Researcher: The target is a predicted ATPase from Bordetella, possibly one domain of it, and the binder is a nanobody.
Target sequence: MSARDEFRKALILLDHGKLGCGEDTLKKAIDMAKQESDPVSLVQALVCLGDLFCETGRPAKARPLLAEALDEQQSCEAQYDDLLAEEFGRARQLCGEQGWAVR
Starting nanobody: QVQLQESGGGLVQAGGSLRLSCAASGSSLRIFYSGWYRQAPGKQRELVAAIRFGGSINYANSVKGRFTISRDNAANTVYLQMNSLKPEDTAVYYCNVKIAVSEIEALSYWGQGTQVTVSS

Predicted starting complex, target first:
Amino acid sequence: MSARDEFRKALILLDHGKLGCGEDTLKKAIDMAKQESDPVSLVQALVCLGDLFCETGRPAKARPLLAEALDEQQSCEAQYDDLLAEEFGRARQLCGEQGWAVR
Amino acid sequence: QVQLQESGGGLVQAGGSLRLSCAASGSSLRIFYSGWYRQAPGKQRELVAAIRFGGSINYANSVKGRFTISRDNAANTVYLQMNSLKPEDTAVYYCNVKIAVSEIEALSYWGQGTQVTVSS
Repeated sequence: MSARDEFRKALILLDHGKLGCGEDTLKKAIDMAKQESDPVSLVQALVCLGDLFCETGRPAKARPLLAEALDEQQSCEAQYDDLLAEEFGRARQLCGEQGWAVR
Repeated sequence: QVQLQESGGGLVQAGGSLRLSCAASGSSLRIFYSGWYRQAPGKQRELVAAIRFGGSINYANSVKGRFTISRDNAANTVYLQMNSLKPEDTAVYYCNVKIAVSEIEALSYWGQGTQVTVSS
């Protein structure tokens, strides 16, 4: 099972409102994406989990995840900006709503 | 109690455009999923477009490049811009939102639907 497969599983759980199971699955997907050196799945899972924490009243837990996703954007020097445009945009939107500075 | 109000439907000629709106009423809404579905007579309801956790947007293959979903979070409103409309797009369009009410619990809300009719 790849990080990409695990992230897709998490999205299905979240689409059906299974927020707890989705959260656990996103954490697994993040760990797997790091082990596989898969920045696309990593950013997708980080932003999704950060969004979940913000939307469930846990913004302090979201902050490091969203910061890591945006750091990944800079490390990849725009290589994935088109592919991950919605994810990077959402991360910046969430940070802006919380008053957190971003690059 | 959350209520959804769809608007923007109607009759339009093929090739035309419509913009659907779905406004959610309520305070402090934590909407994490906003979607448009449609149902034509005698068919099952199908997903048209959705905005999901993490900003991921999905479209049905039949509407890609013609329809655009967007959201105004301050107004709790989701939009569907429908361009290059075809008679096959004729259906009742339903708004669906999902709202987080705790760390593990979500509630799903549906609008009453708005008719879109595309004449040839």

Modeller: Everything here, structures and outcomes alike, is computed; no assay has tested whether any of these designs binds.

Researcher: All substitutions are in the nanobody, so start with F32A in CDR1 plus R52P in CDR2. What do the old residues touch?

Modeller: F32 packs against the target's L19. R52 packs against L11 and forms a salt bridge with D15. The double mutant is less likely to bind, by the model, so the start remains the best design so far. A32 has no steady contact, and P52 only grazes D15. Proline carries no charge to pair with D15, which probably hurts, though the two substitutions can't be separated.

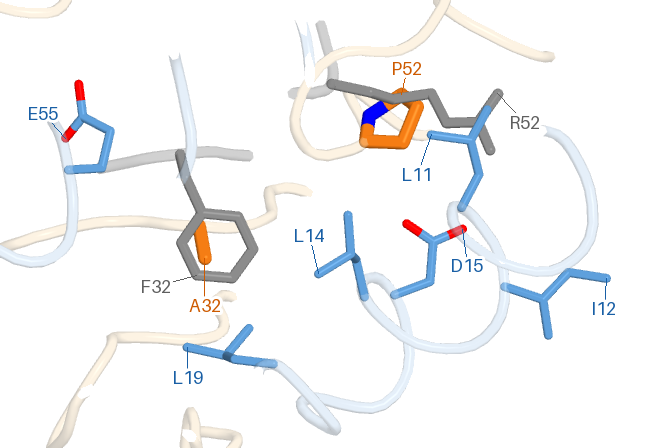
F32A and R52P, with old side chains in gray, new ones in orange and target residues, including L11, D15 and L19, in blue. Throughout, dashed lines are the polar contacts of just the one model drawn; the discussion ignores those that don't recur across predictions.

Researcher: Next, CDR3: E103F with A106P?

Modeller: E103 forms a salt bridge with the target's R58, and A106 sits against L19. By the model, this mutant is much less likely to bind, and the start stays in place. No reliable pose emerges, so there are no new contacts to read. One possible reason is that rigid, bulkier proline doesn't suit the space held by small A106.

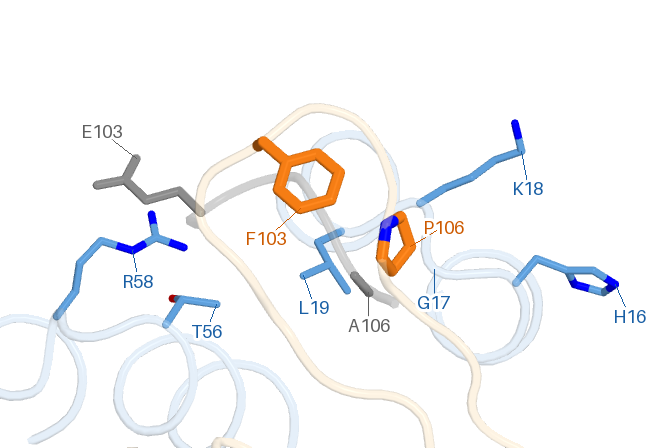
E103F and A106P laid onto the earlier design's pose, near the target's L19 and R58.

Researcher: What about four at once: G54M, S56R and I57T in CDR2, with I104E in CDR3?

Modeller: G54 makes a backbone H-bond to the target's D51, S56 grazes E87, I57 packs on E86 and I104 packs on G20. With all four changed, the nanobody is more likely to bind, by the model, and becomes the best design so far. M54 now packs on C48 and D51, while E104 pairs backbone to backbone with L19 and G20. R56 makes only slight contact, and T57 none that lasts. Methionine's larger nonpolar surface may help, but the gain belongs to the group.

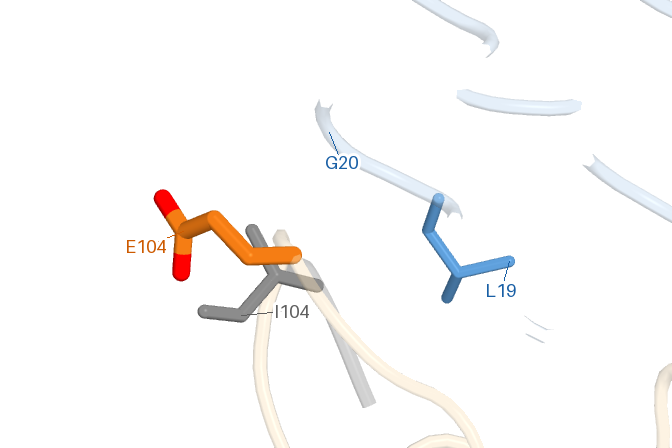
I104E beside the target's L19 and G20.

Researcher: On that design, try R52Y, F53H and M54R in CDR2, plus A106H in CDR3.

Modeller: R52 holds its salt bridge with the target's D15. F53 fills a patch made by L14, C48, D51, L52 and E55, and M54 lies on C48 and D51. A106 packs on L19 and pairs with G17 through the backbone. The model rates this mutant much less likely to bind, so it is dropped. It finds no dependable pose. Losing the positive charge opposite D15 is a plausible contributor, among four changes.

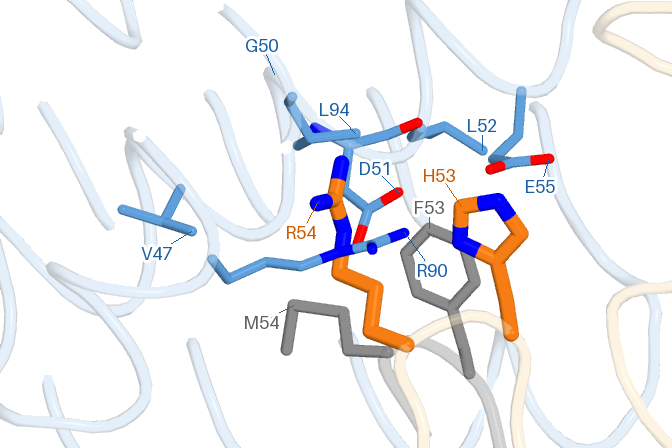
F53H and M54R laid onto the earlier design's pose, near the target's D51, L52 and E55.

Researcher: And R52A with three CDR3 substitutions, K98Q, E103Q and A106L?

Modeller: The old R52 and E103 form salt bridges with the target's D15 and R58 respectively. K98 packs on H16, and A106 contacts G17 and L19. Much less likely to bind, by the model; the best design so far is unchanged. Again the pose can't be trusted. Removing the R52 charge may matter here too, but the group hides each share.

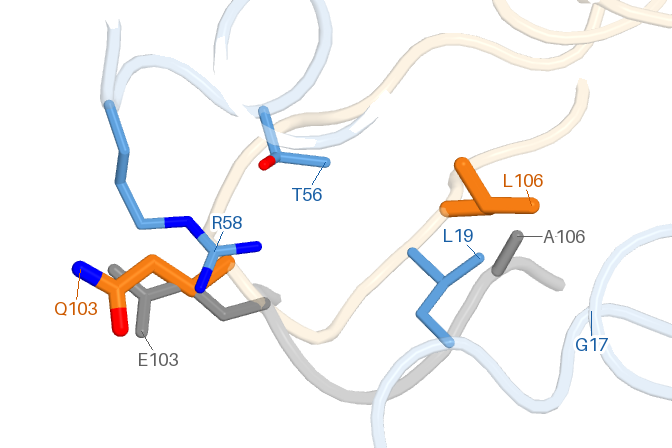
E103Q and A106L near the target's G17, L19 and R58.

Researcher: Does E105H with A106V, also in CDR3, look different?

Modeller: E105 merely skims the target's G17 and L19, whereas A106 packs on both and has a backbone H-bond with G17. This pair, too, is much less likely to bind, by the model, and isn't kept. V106 still packs on L19 but loses the G17 contacts, and H105 has no steady contact. Valine's extra bulk may disturb the close backbone pairing.

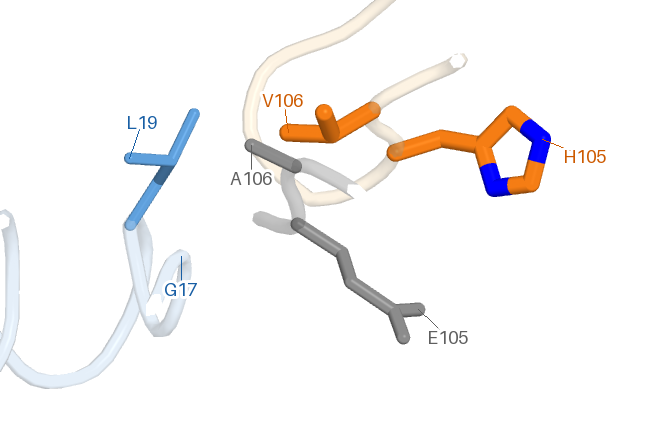
E105H and A106V near the target's G17 and L19.

Researcher: Take F53W in CDR2 and E104D in CDR3.

Modeller: F53 covers the target's L14, C48, D51, L52 and E55; E104 pairs with the backbone of L19 and G20. The mutant is much less likely to bind, by the model, leaving the best design so far as it was. W53 gains L19 and an H-bond to the backbone of L14, but the whole pose shifts, F32 leaves L19, and D104 moves to K18. Tryptophan may simply be too large for phenylalanine's place.

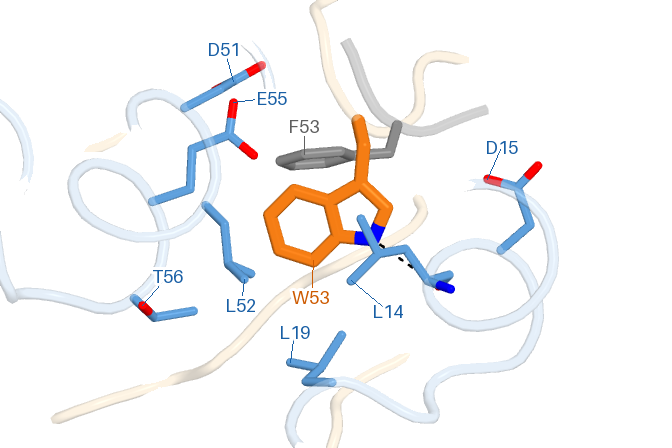
F53W near the target's L14, L19, L52 and E55.

Researcher: Now K98L and A100I, both in CDR3.

Modeller: K98 packs on the target's H16, and A100 just reaches L19. Together, these substitutions make the nanobody more likely to bind, by the model, and both carry forward in the new best design so far. L98 packs on D15 and H16, while I100 packs on L19, E55 and T56. The added nonpolar surface, especially against L19, is a likely reason, though the pair is not split.

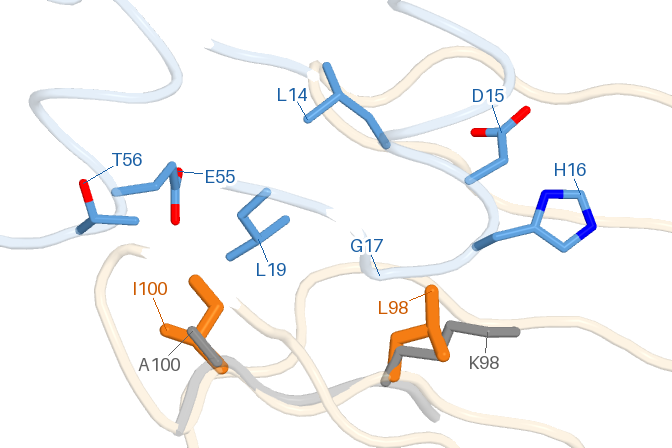
K98L and A100I near the target's D15, H16, L19 and E55.

Researcher: From there, L98R, S102G, E103D and E104Q, all in CDR3?

Modeller: L98 lies on the target's D15 and H16, S102 brushes L19 and T56, E103 pairs with R58, and E104 pairs with the backbone of L19 and G20. By the model, the mutant is much less likely to bind, and the previous design stands. R98 has an H-bond to the backbone of D15; D103 still touches R58 but without a salt bridge. Q104 loses the backbone pairing, one possible cost among several.

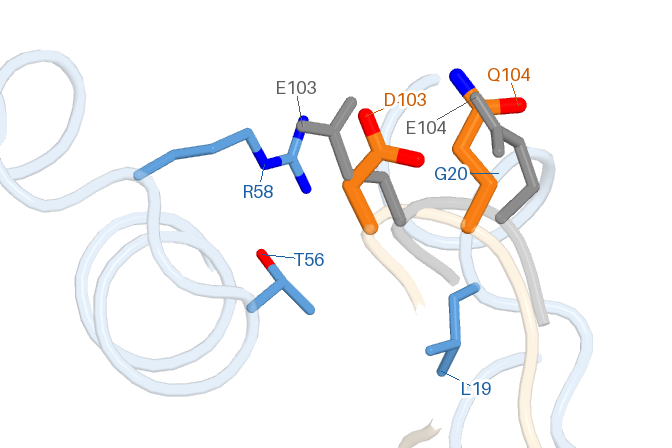
E103D and E104Q near the target's L19, G20 and R58.

Researcher: What does S102T do alone?

Modeller: S102, in CDR3, only brushes the target's L19 and T56. The mutant is about as likely to bind, by the model, so the best design so far is kept. T102 still brushes L19. Swapping one small polar residue for another at the edge probably changes little.

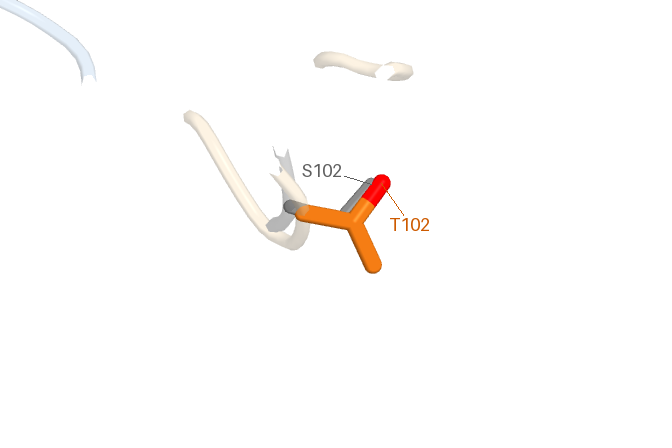
S102T, with no target residue close enough to be drawn.

Researcher: And S28N, in CDR1?

Modeller: S28 has no steady contact with the target. No real change appears in how likely binding is, by the model, and the substitution isn't carried forward. N28 makes no steady contact either, which fits the flat result. L98 does lose its packing on D15 and H16 in this pose, and the contacts don't explain why that costs nothing.

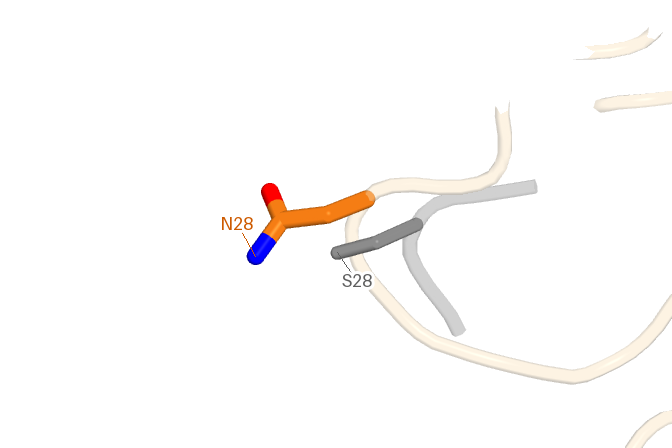
S28N, with no target residue close enough to be drawn.

Researcher: Try F32Y in CDR1 with S102E in CDR3.

Modeller: F32 now packs on the target's L14, L19 and L52, and S102 still only brushes L19 and T56. This mutant is less likely to bind, by the model, and is set aside. Y32 gains H-bonds to the backbone of L14 and G17 but keeps only L19 of its three leucines. The polar hydroxyl may suit that greasy setting poorly, although S102E could contribute.

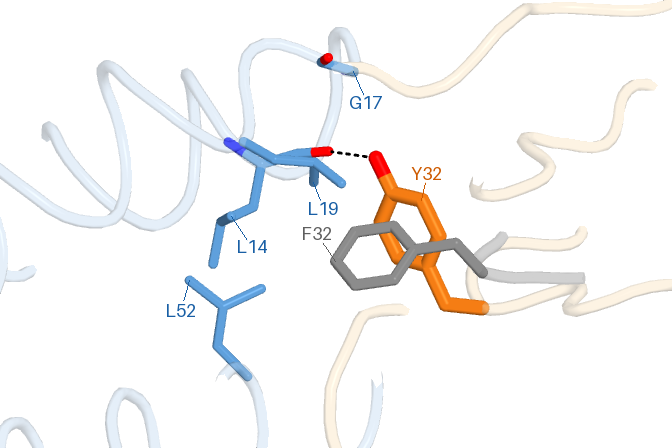
F32Y near the target's L14, G17, L19 and L52.

Researcher: Then F53H, M54P and R56K in CDR2, with E103G in CDR3?

Modeller: F53 packs on the target's L14, C48, D51, L52 and E55; M54 on C48 and D51. R56 grazes E86, and E103 holds R58 in a salt bridge. The model sees this mutant as about equally likely to bind, so nothing is carried forward. H53 keeps part of the patch and adds H-bonds, P54 keeps both its neighbors, and K56 forms salt bridges with E86 and E87. Those new charge pairs may offset the one lost with E103.

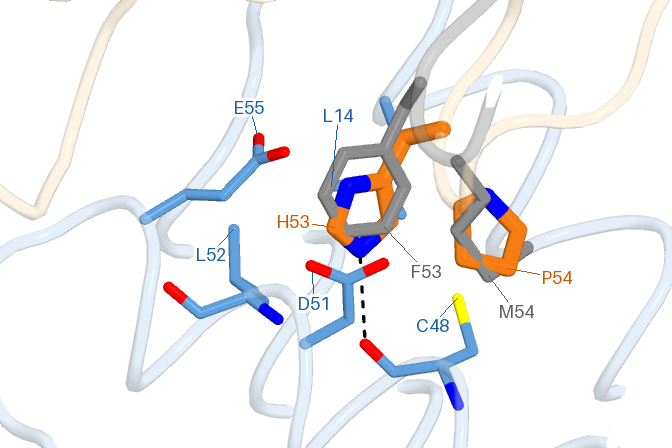
F53H and M54P near the target's C48, D51, L52 and E55.

Researcher: E105F, by itself?

Modeller: E105 in CDR3 has only slight contact with the target's G17 and L19. The mutant is neither more nor less likely to bind, by the model, and the best design so far holds. F105 makes the same slight contacts, so its aromatic ring probably finds little to cover.

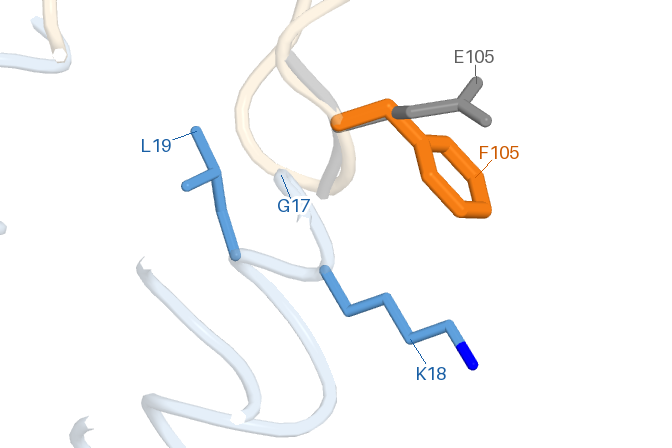
E105F near the target's G17, K18 and L19.

Researcher: What about R30H in CDR1 and I100R in CDR3?

Modeller: R30 forms a salt bridge with the target's E55 and an H-bond to its backbone. I100 packs on L19, E55 and T56. Less likely to bind, by the model, so both substitutions are left out. H30 only grazes E55, and R100 keeps L19 and T56. Weakening the charge pair with E55 is a reasonable suspect, but I100R may share the blame.

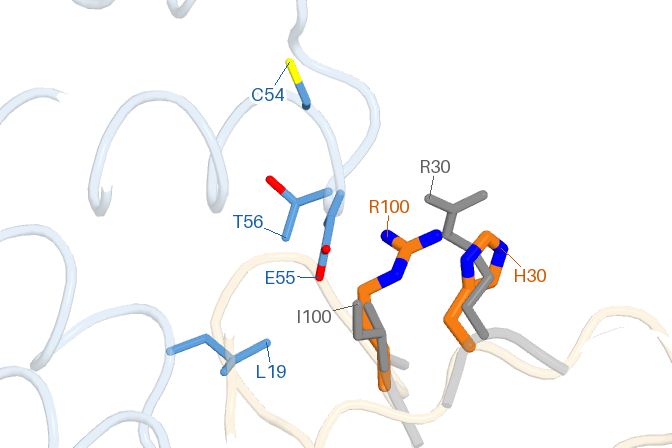
R30H and I100R near the target's L19, E55 and T56.

Researcher: L98N, alone in CDR3?

Modeller: L98 packs on the target's D15 and H16. On its own, this substitution makes the nanobody less likely to bind, by the model, and leucine stays. N98 gains an H-bond to the backbone of D15 but loses the packing. Leucine's nonpolar surface seems worth more here than that polar contact.

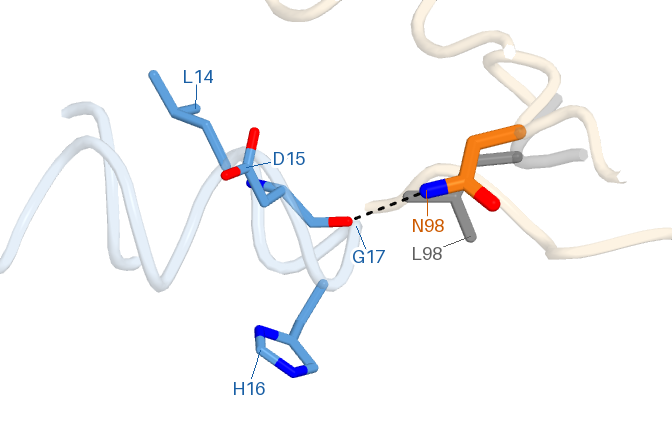
L98N near the target's D15 and H16.

Researcher: And Y33N, in CDR1?

Modeller: Y33 barely reaches the target's D15. The mutant is more likely to bind, by the model, and N33 carries forward in the new best design so far. N33 makes an H-bond to D15, and F53 gains a backbone H-bond to R90. F53 leaves C48 and L98 leaves H16, so the gain isn't from wider packing. A small polar side chain beside acidic D15 is the likely reason.

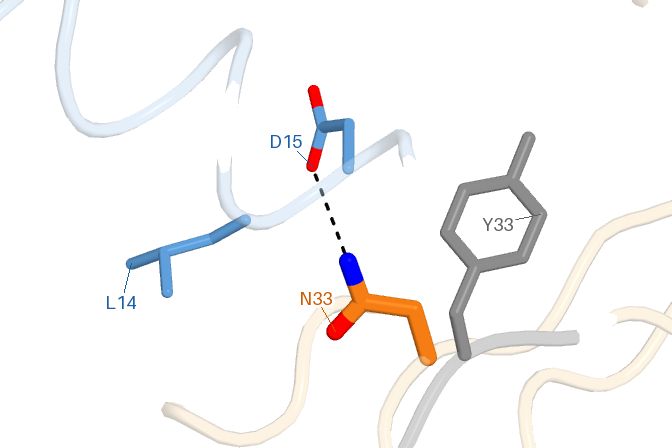
Y33N near the target's L14 and D15.

Researcher: On that design, F32W, R52T, L98E and E104K together.

Modeller: F32 packs on the target's L14, L19 and L52. R52 and L98 both meet D15, and E104 pairs with the backbone of L19 and G20. By the model, the mutant is much less likely to bind, and N33's design remains the best. No pose is reliable. Removing a positive charge and adding a negative one near D15 should favor repulsion, though four changes are mixed.

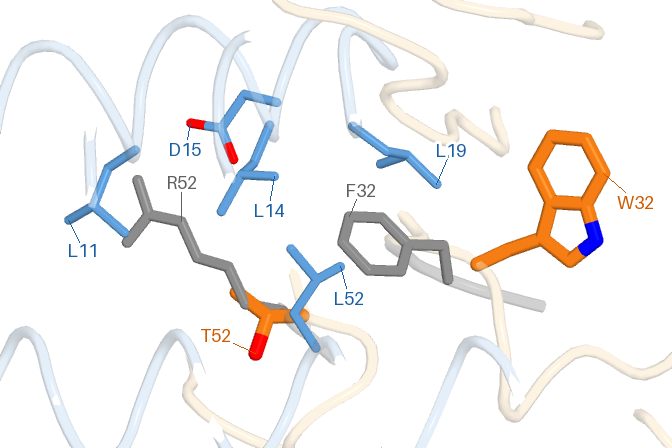
F32W and R52T laid onto the earlier design's pose, near the target's L14, D15, L19 and L52.

Researcher: Last, F32Y with L98W.

Modeller: F32 still covers the target's L14, L19 and L52, and L98 packs on D15. Binding becomes much less likely, by the model, and the pair is rejected. The pose is again unreliable. Tryptophan's bulk at 98 may not fit where leucine does, but F32Y could be responsible as well.

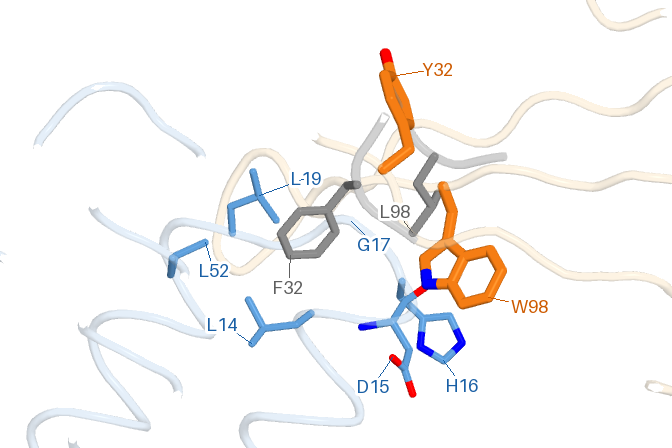
F32Y and L98W laid onto the earlier design's pose, near the target's L14, D15, H16 and L19.

Researcher: Which design ends up best?

Modeller: The one carrying Y33N, G54M, S56R, I57T, K98L, A100I and I104E. It is far more likely to bind than the start, by the model.
Final nanobody: QVQLQESGGGLVQAGGSLRLSCAASGSSLRIFNSGWYRQAPGKQRELVAAIRFMGRTNYANSVKGRFTISRDNAANTVYLQMNSLKPEDTAVYYCNVLIIVSEEEALSYWGQGTQVTVSS

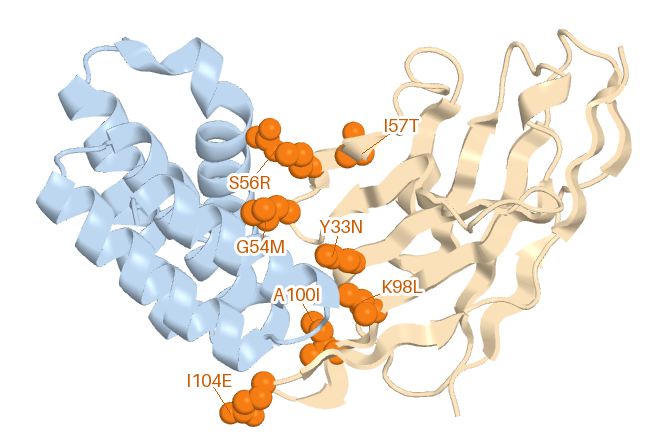
The whole final complex, with the target in pale blue, the nanobody in pale orange and the changed side chains as orange spheres.

Researcher: So what does this target want from a binder?

Modeller: The predictions favor a nonpolar core edged with matched charges. F32 should stay a plain aromatic against L14, L19 and L52: alanine, tyrosine and tryptophan all appear only in mutants that fare worse. F53 suits its patch; histidine is tolerated in one group, while tryptophan comes with a shifted pose. Position 98 favors leucine, and L98N is the clearest evidence because it was tested alone. Isoleucine at 100 adds cover over L19.

Around those, keep R52 opposite D15, since every mutant that loses it fares worse, always alongside other changes. N33 adds a polar contact to D15, and Y33N was also tested alone. R30 suits E55, and a positive residue at 56 suits E86 and E87. E103 pairs with R58, yet one group tolerates glycine there, so that charge may not be essential.

Keep 106 small: proline, histidine, leucine and valine all sit in mutants that fare much worse. Keep E104 too, as aspartate, glutamine and lysine do no better in their groups. Avoid negative charge near D15. S28N, S102T and E105F change little, so those positions offer less to gain.